An aspartate, set in a loop just after a histidine and a methionine, is the landmark of this site on a Rieske domain-containing protein from Bacteroidota. Every structure and outcome here is computed, with a model's assessment of the interface standing in for measurement.

The target sequence: MERREFVKASCKLCLLGAAGLMLPGMINTAKAGNDKYYKTKVNDQNQLEIPLSLFDETTLQIVRVKGWDYDLAVHKKEDGTFAAMLMKCTHMDNQLSITGSGFTCSMHGSQYDKDGKVVKGPAETPLLQYKAIINQNTIIISE

The starting binder, a 94-residue minibinder: GMSKPQKILKEVENLHNEIEQLAEEIKQNLGNPKVVHEKKREVVRHVMRSIRLLLDMEDDPEMPDSNPEVRIIKQKMLEIIQASQAILKELLKL

Modelled complex:
Amino acid sequence: MERREFVKASCKLCLLGAAGLMLPGMINTAKAGNDKYYKTKVNDQNQLEIPLSLFDETTLQIVRVKGWDYDLAVHKKEDGTFAAMLMKCTHMDNQLSITGSGFTCSMHGSQYDKDGKVVKGPAETPLLQYKAIINQNTIIISE
Amino acid sequence: GMSKPQKILKEVENLHNEIEQLAEEIKQNLGNPKVVHEKKREVVRHVMRSIRLLLDMEDDPEMPDSNPEVRIIKQKMLEIIQASQAILKELLKL
Repeated sequence: MERREFVKASCKLCLLGAAGLMLPGMINTAKAGNDKYYKTKVNDQNQLEIPLSLFDETTLQIVRVKGWDYDLAVHKKEDGTFAAMLMKCTHMDNQLSITGSGFTCSMHGSQYDKDGKVVKGPAETPLLQYKAIINQNTIIISE
Repeated sequence: GMSKPQKILKEVENLHNEIEQLAEEIKQNLGNPKVVHEKKREVVRHVMRSIRLLLDMEDDPEMPDSNPEVRIIKQKMLEIIQASQAILKELLKL
């Protein structure tokens, strides 16, 4: 039964013309309409450079990188170091949303704490981490 | 060289071909749950990339809506996103 529905959906792709329909709500999460983020791009050394001053009044920032498919969450820890985590669910690669001090996946309900560790499945592995070091007034983020 | 809209159009065409390819691979592997699971992830990533490309176009001063070529490219991207999301919706029922 479910295989028949998949075949029908695949045939819809074959019939896609210039007048396709946009489903309501499908773009909402991608447009990130109500979340604040810092927009940037990688530099010539394939690193991100973000101002340390972004954390003057908050411990968590969403960084949107040009050409990337997922946002990066940058968290100022209590010891003054930074965690940088890719907001990609480790179960099915859906983009995560910020929920309180942690992250939630809307696809199957996986939850992560502020350090990217799984607190509720079906996800089983922590979020991908990037290196984050302070250089003067800048945070340098790299793989 | 190629204009910015022409470069983006090539990327949009690649995304179109990729979702058609993914749909065919899924049809061919419906009896293999491990393969289907990985292909679901590939479709999810395709949807995310497609949406981000559209958002990047909206912010790009070299892709203004006053250019009819740009409007056509954005409309094609919306159609690809809609088709990919419909495929994903059905795929998640498996």

That aspartate is the target's Asp93. The binder's second helix lays Arg41 and Arg45 against it, then runs past the target's Asp69 and Asp71, while the third helix meets a largely nonpolar stretch. Each mutant is built on the best design so far, the incumbent, and compared with it. Substitutions are always in the binder.

When Arg49Lys+Asp56Glu+Glu79Ala is introduced, predicted binding is essentially unchanged. The pose shifts, and Lys49 touches target Asp69 without the arginine's salt bridge. Glu56 keeps the hydrogen bond to the backbone of target Gly67, and Ala79 rests on target Leu16, which the glutamate only grazed. The starting design stays.

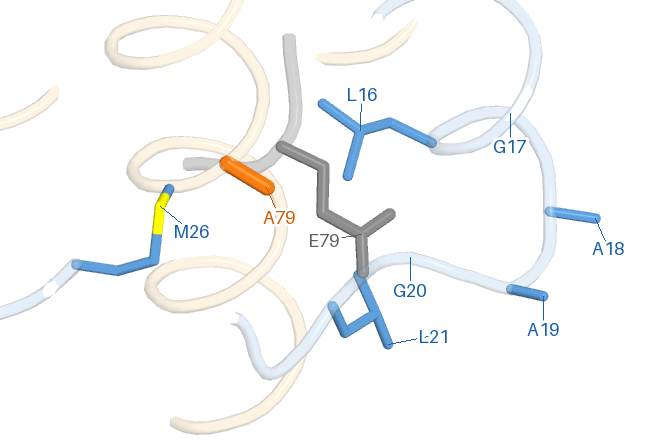
Glu79Ala near target Leu16 and Leu21, with the old side chain gray, the new one orange and target residues blue. These views use one predicted model apiece and draw its polar contacts as dashes; the text follows the consensus of the predictions, so the two can differ.

Once His37Phe+Glu79Thr is introduced, the design is predicted to bind neither more tightly nor more weakly. Phe37 lies against target Met92, as the histidine did. Thr79 meets target Leu16 and hydrogen-bonds to the backbone of target Gly20 and Leu21, but these added contacts bring no net gain, and the mutant is set aside.

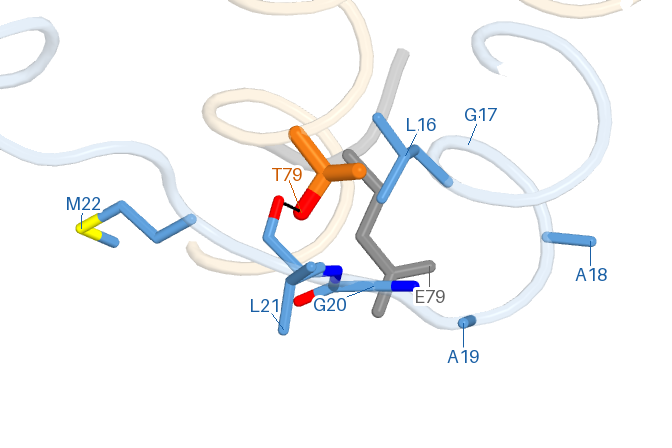
Glu79Thr with target Leu16, Gly20 and Leu21.

For Arg49Lys+Asp56Glu+Ser84Asp, the model expects binding to rise sharply. This time Lys49 keeps the salt bridge to target Asp69, and Glu56 still reaches the Gly67 backbone. In the shifted pose, binder His37 hydrogen-bonds to the backbone of target His91, binder Met48 gains target Met26, and binder Lys4 no longer sits near the like-charged target Lys66. Comparison with the first mutant points toward Asp84, but the two also differ at position 79, and Asp84 has no steady target contact, so any effect is probably indirect. All three substitutions enter the incumbent.

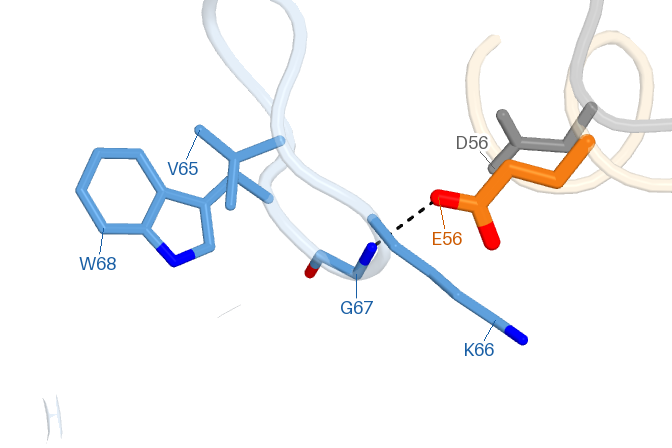
Asp56Glu beside the target stretch from Val65 to Trp68.

When Leu55Ser+Glu79Ser is introduced, modelled binding stays about the same. Ser55 hydrogen-bonds to target Arg64, which the leucine only brushed, while position 79 has no lasting contact before or after. Binder Val47 and Met48 lose target Met26, perhaps cancelling the gain, and the incumbent stands.

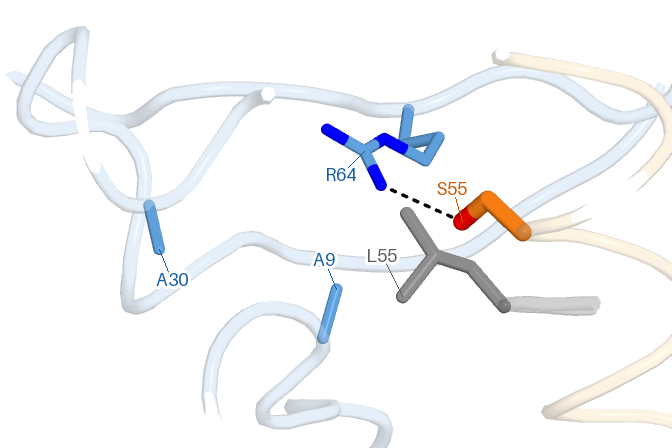
Leu55Ser with target Ala30 and Arg64.

Once Arg52Ser+Leu88Phe is introduced, the design becomes a far weaker binder in the prediction, with no reliable placement on the target. Arg52 had formed a salt bridge to target Asp71 and hydrogen bonds to target Gln95 and the backbone of target Trp68 and Asp69. Serine is too short and uncharged to replace that network, though enlarging Leu88, which lay on target Leu23, may also hurt.

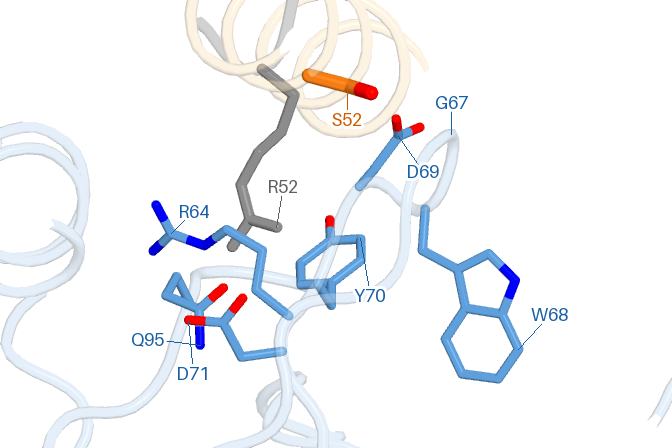
Arg52Ser laid onto the earlier pose, with target Trp68, Asp69, Asp71 and Gln95.

For Arg45Gly+Leu55Glu+Ala83Leu, the model expects binding to fall steeply, and it cannot settle on a complex. Glycine removes a salt bridge to target Asp93 and tends to destabilize a helix. That is the likeliest cause, since Leu55 hardly touched the target and Ala83 had no steady contact.

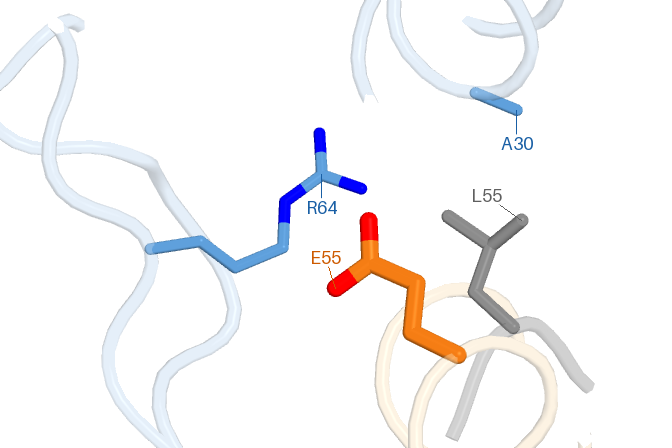
Leu55Glu laid onto the earlier pose, near target Ala30 and Arg64.

When Arg41Lys+Asp59Tyr is introduced, predicted binding is weakened. Lys41 still touches target Met92 and Asp93 but loses the salt bridge. Tyr59 gives up another, to target Lys39, and merely skims target Asn34. Either loss could matter, and the pose also moves.

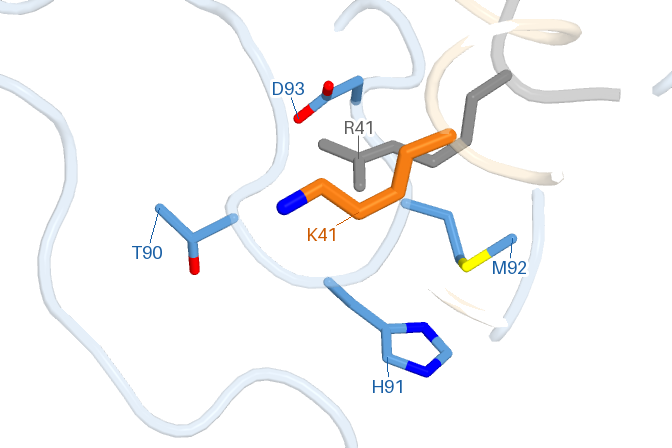
Arg41Lys beside target Met92 and Asp93.

Once Arg41Tyr+Arg45Lys+Val47Ile is introduced, the design is expected to bind much more weakly, and its pose becomes uncertain. Both arginines that paired with target Asp93 are gone, and Val47, which sat on target Met26, has grown. Lysine keeps a positive charge but lacks arginine's flat guanidinium group, which can offer a carboxylate two hydrogen bonds at once.

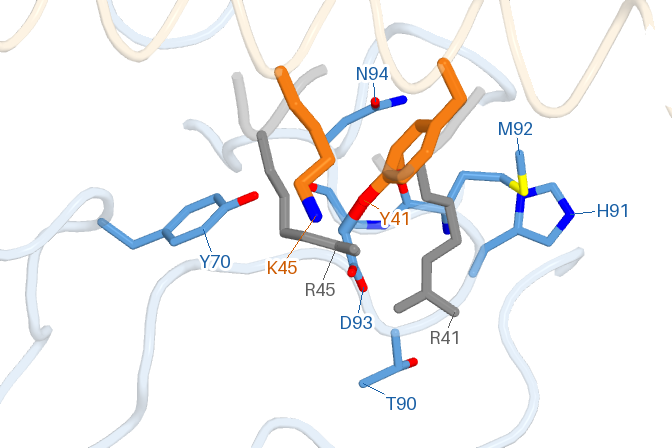
Arg41Tyr and Arg45Lys around target Met92, Asp93 and Asn94.

For Arg45Lys+Gln82Met+Leu92Ala, the model expects binding to drop far, again without a dependable pose. Arg41 remains, but Arg45 is lost from target Asp93, and alanine shortens the side chain that covered target Met107. Gln82 only grazed target Gly20, so the other two changes are the stronger suspects.

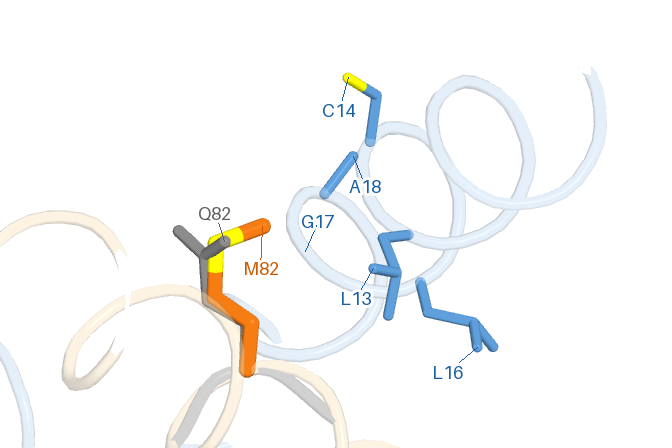
Gln82Met laid onto the earlier pose, near target Leu13, Leu16 and Gly17.

When Val47Phe+Leu92Phe is introduced, predicted binding is greatly weakened. Phe47 still meets target Met26, and Phe92 spreads from target Met107 onto target Met92 and His108. However, binder His37 loses its hold on target His91, and binder Lys49 loses its salt bridge to target Asp69. The larger rings may be prying apart better contacts than they make.

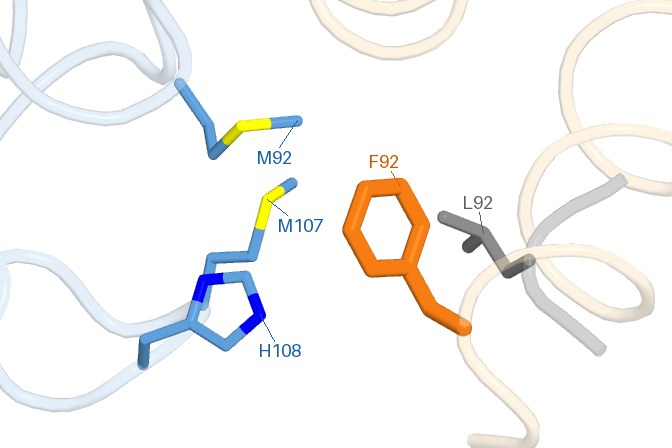
Leu92Phe with target Met92, Met107 and His108, the old binder laid onto the new pose.

Once Glu56Tyr+Ala83Trp+Gln85Met is introduced, the design becomes a much weaker predicted binder that the model cannot place with confidence. Glu56 had bonded to the backbone of target Gly67, Gln85 lay on target Leu23, and Ala83 had no steady partner. Two new aromatic rings may crowd the fit, but no single cause can be picked out.

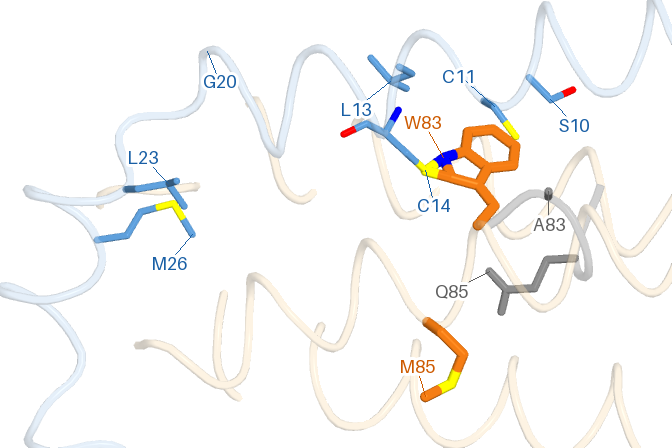
Ala83Trp and Gln85Met near target Leu13, Leu23 and Met26.

For Met63Phe+Ala86Trp, the model expects binding to rise. Neither position, one in a loop and one in the third helix, holds a steady target contact before or after, so their own contacts do not explain the gain. The pose shifts, bringing binder Leu55 onto target Lys31 and binder Ile81 onto target Ile27, while binder Arg52 releases target Gln95. Both substitutions are carried forward in the new incumbent.

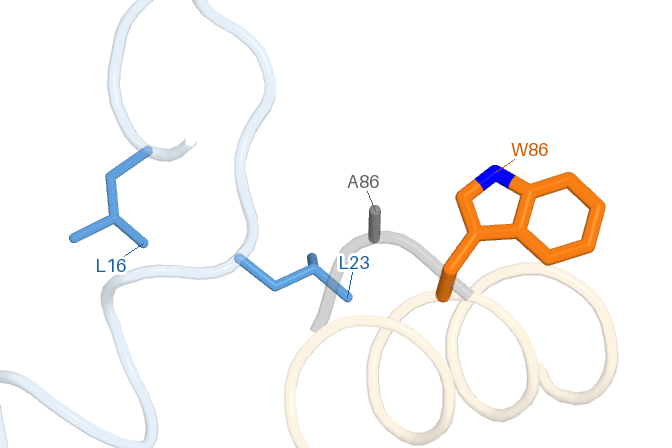
Ala86Trp with target Leu16 and Leu23.

When His37Phe+Arg41Gln+Leu92Ala is introduced, predicted binding is severely weakened and no convincing complex emerges. Phe37 was tolerated earlier, but the incumbent's histidine now makes a hydrogen bond to target His91 that a phenyl ring cannot. Gln41 also removes a charge from beside target Asp93, and Ala92 offers target Met107 less surface.

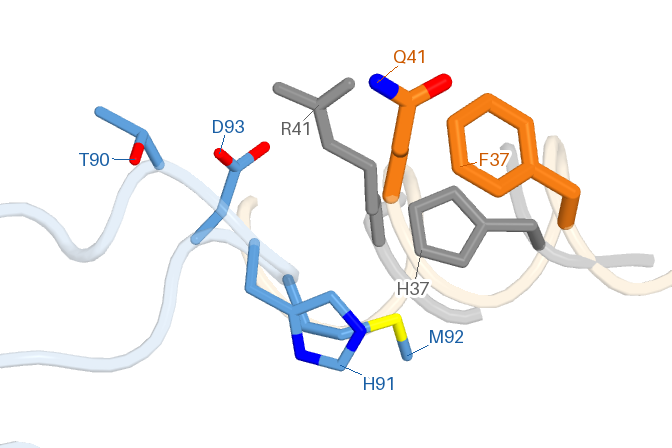
Arg41Gln and His37Phe laid onto the earlier pose, with target His91, Met92 and Asp93.

Once Ile51Trp+Lys89Leu is introduced, the design is modelled as a weaker binder. Ile51 nestled against target Met26 and Ile27, whereas Trp51 only brushes target Met22 and Lys31, and Leu89 scarcely reaches target Leu23. The pose moves and binder Ile81 loses target Ile27, suggesting that tryptophan is too large here.

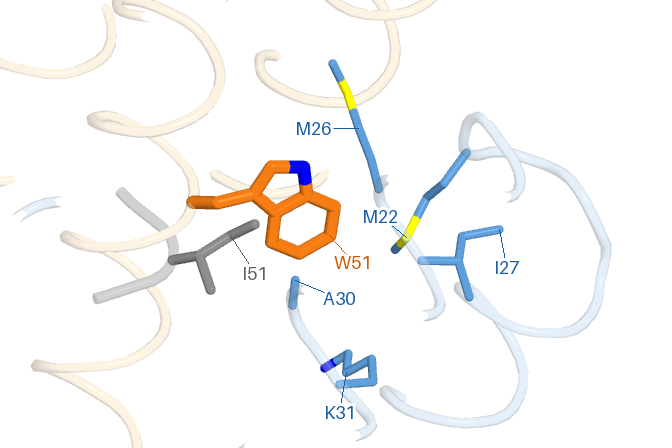
Ile51Trp among target Met22, Met26, Ile27 and Lys31.

For His37Lys+Met48Arg, the model expects binding to fall. Lys37 keeps target Met92 but loses target His91. Arg48 gains hydrogen bonds to target Gln95 and the backbone of target Asp69, yet leaves target Met26, as do binder Val47 and Ile51 in the shifted pose. The new polar contacts apparently do not repay these losses.

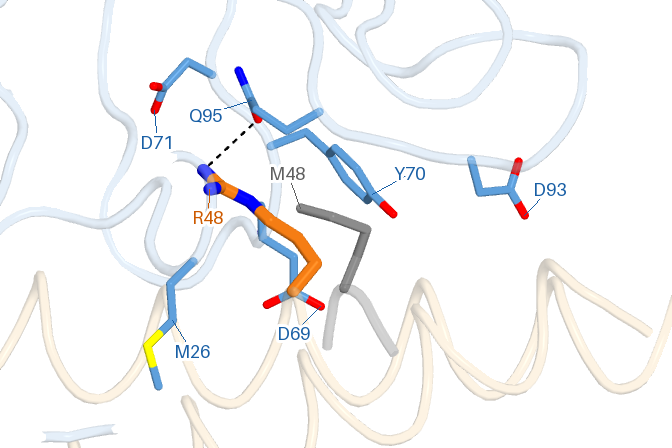
Met48Arg with target Met26, Asp69, Tyr70 and Gln95.

When Arg45Ile+Val47Trp is introduced, predicted binding is far weaker, and the model finds no trustworthy pose. Isoleucine cannot form a salt bridge with target Asp93, and tryptophan puts a large ring where valine fitted against target Met26. Either change could be responsible.

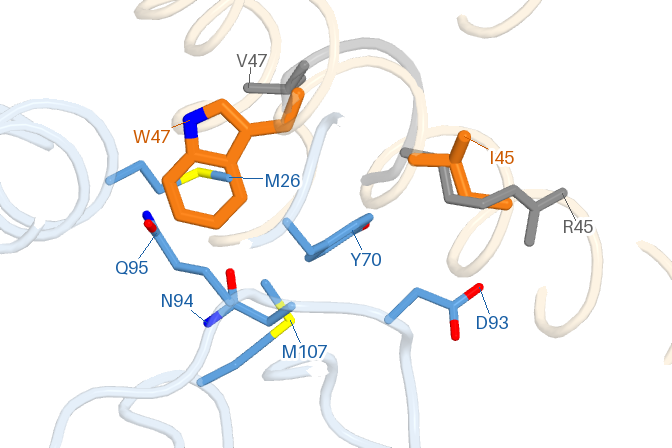
Val47Trp and Arg45Ile laid onto the earlier pose, near target Met26, Asp93 and Asn94.

The best design overall is therefore Arg49Lys+Asp56Glu+Met63Phe+Ser84Asp+Ala86Trp, predicted to bind far better than the start, with a confidently modelled interface.

Its sequence: GMSKPQKILKEVENLHNEIEQLAEEIKQNLGNPKVVHEKKREVVRHVMKSIRLLLEMEDDPEFPDSNPEVRIIKQKMLEIIQADQWILKELLKL

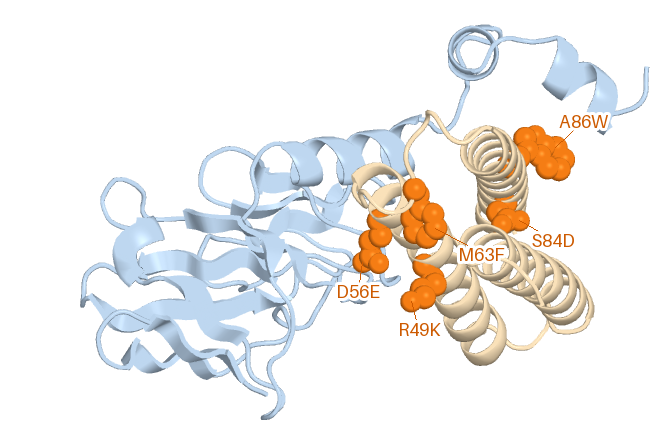
The whole final complex, target pale blue and binder pale orange, with side chains that differ from the start as orange spheres.

The predictions favor a second helix that answers the target's aspartates with positive charge: Arg41 and Arg45 at target Asp93, Arg52 at target Asp71 and the neighboring backbone, and Lys49 at target Asp69, where arginine also pairs. Every mutant replacing Arg41, Arg45 or Arg52 fares worse, though always alongside other substitutions. Binder His37 and Glu56 add hydrogen bonds to the backbone of target His91 and Gly67, and binder Asp59 ends up bonded to target Tyr37.

The nonpolar contacts appear to want moderate size: binder Val47, Met48, Ile51 and Leu88 around target Met26, binder Ile81 on target Ile27, and binder Leu92 on target Met107. The predictions argue against aromatic bulk at binder positions 47, 51, 88 and 92, against shrinking Leu92, and against trading Met48 for a charge. Position 79 tolerates several side chains, while the large rings that accompany a gain sit at positions 63 and 86, outside steady contact with the target.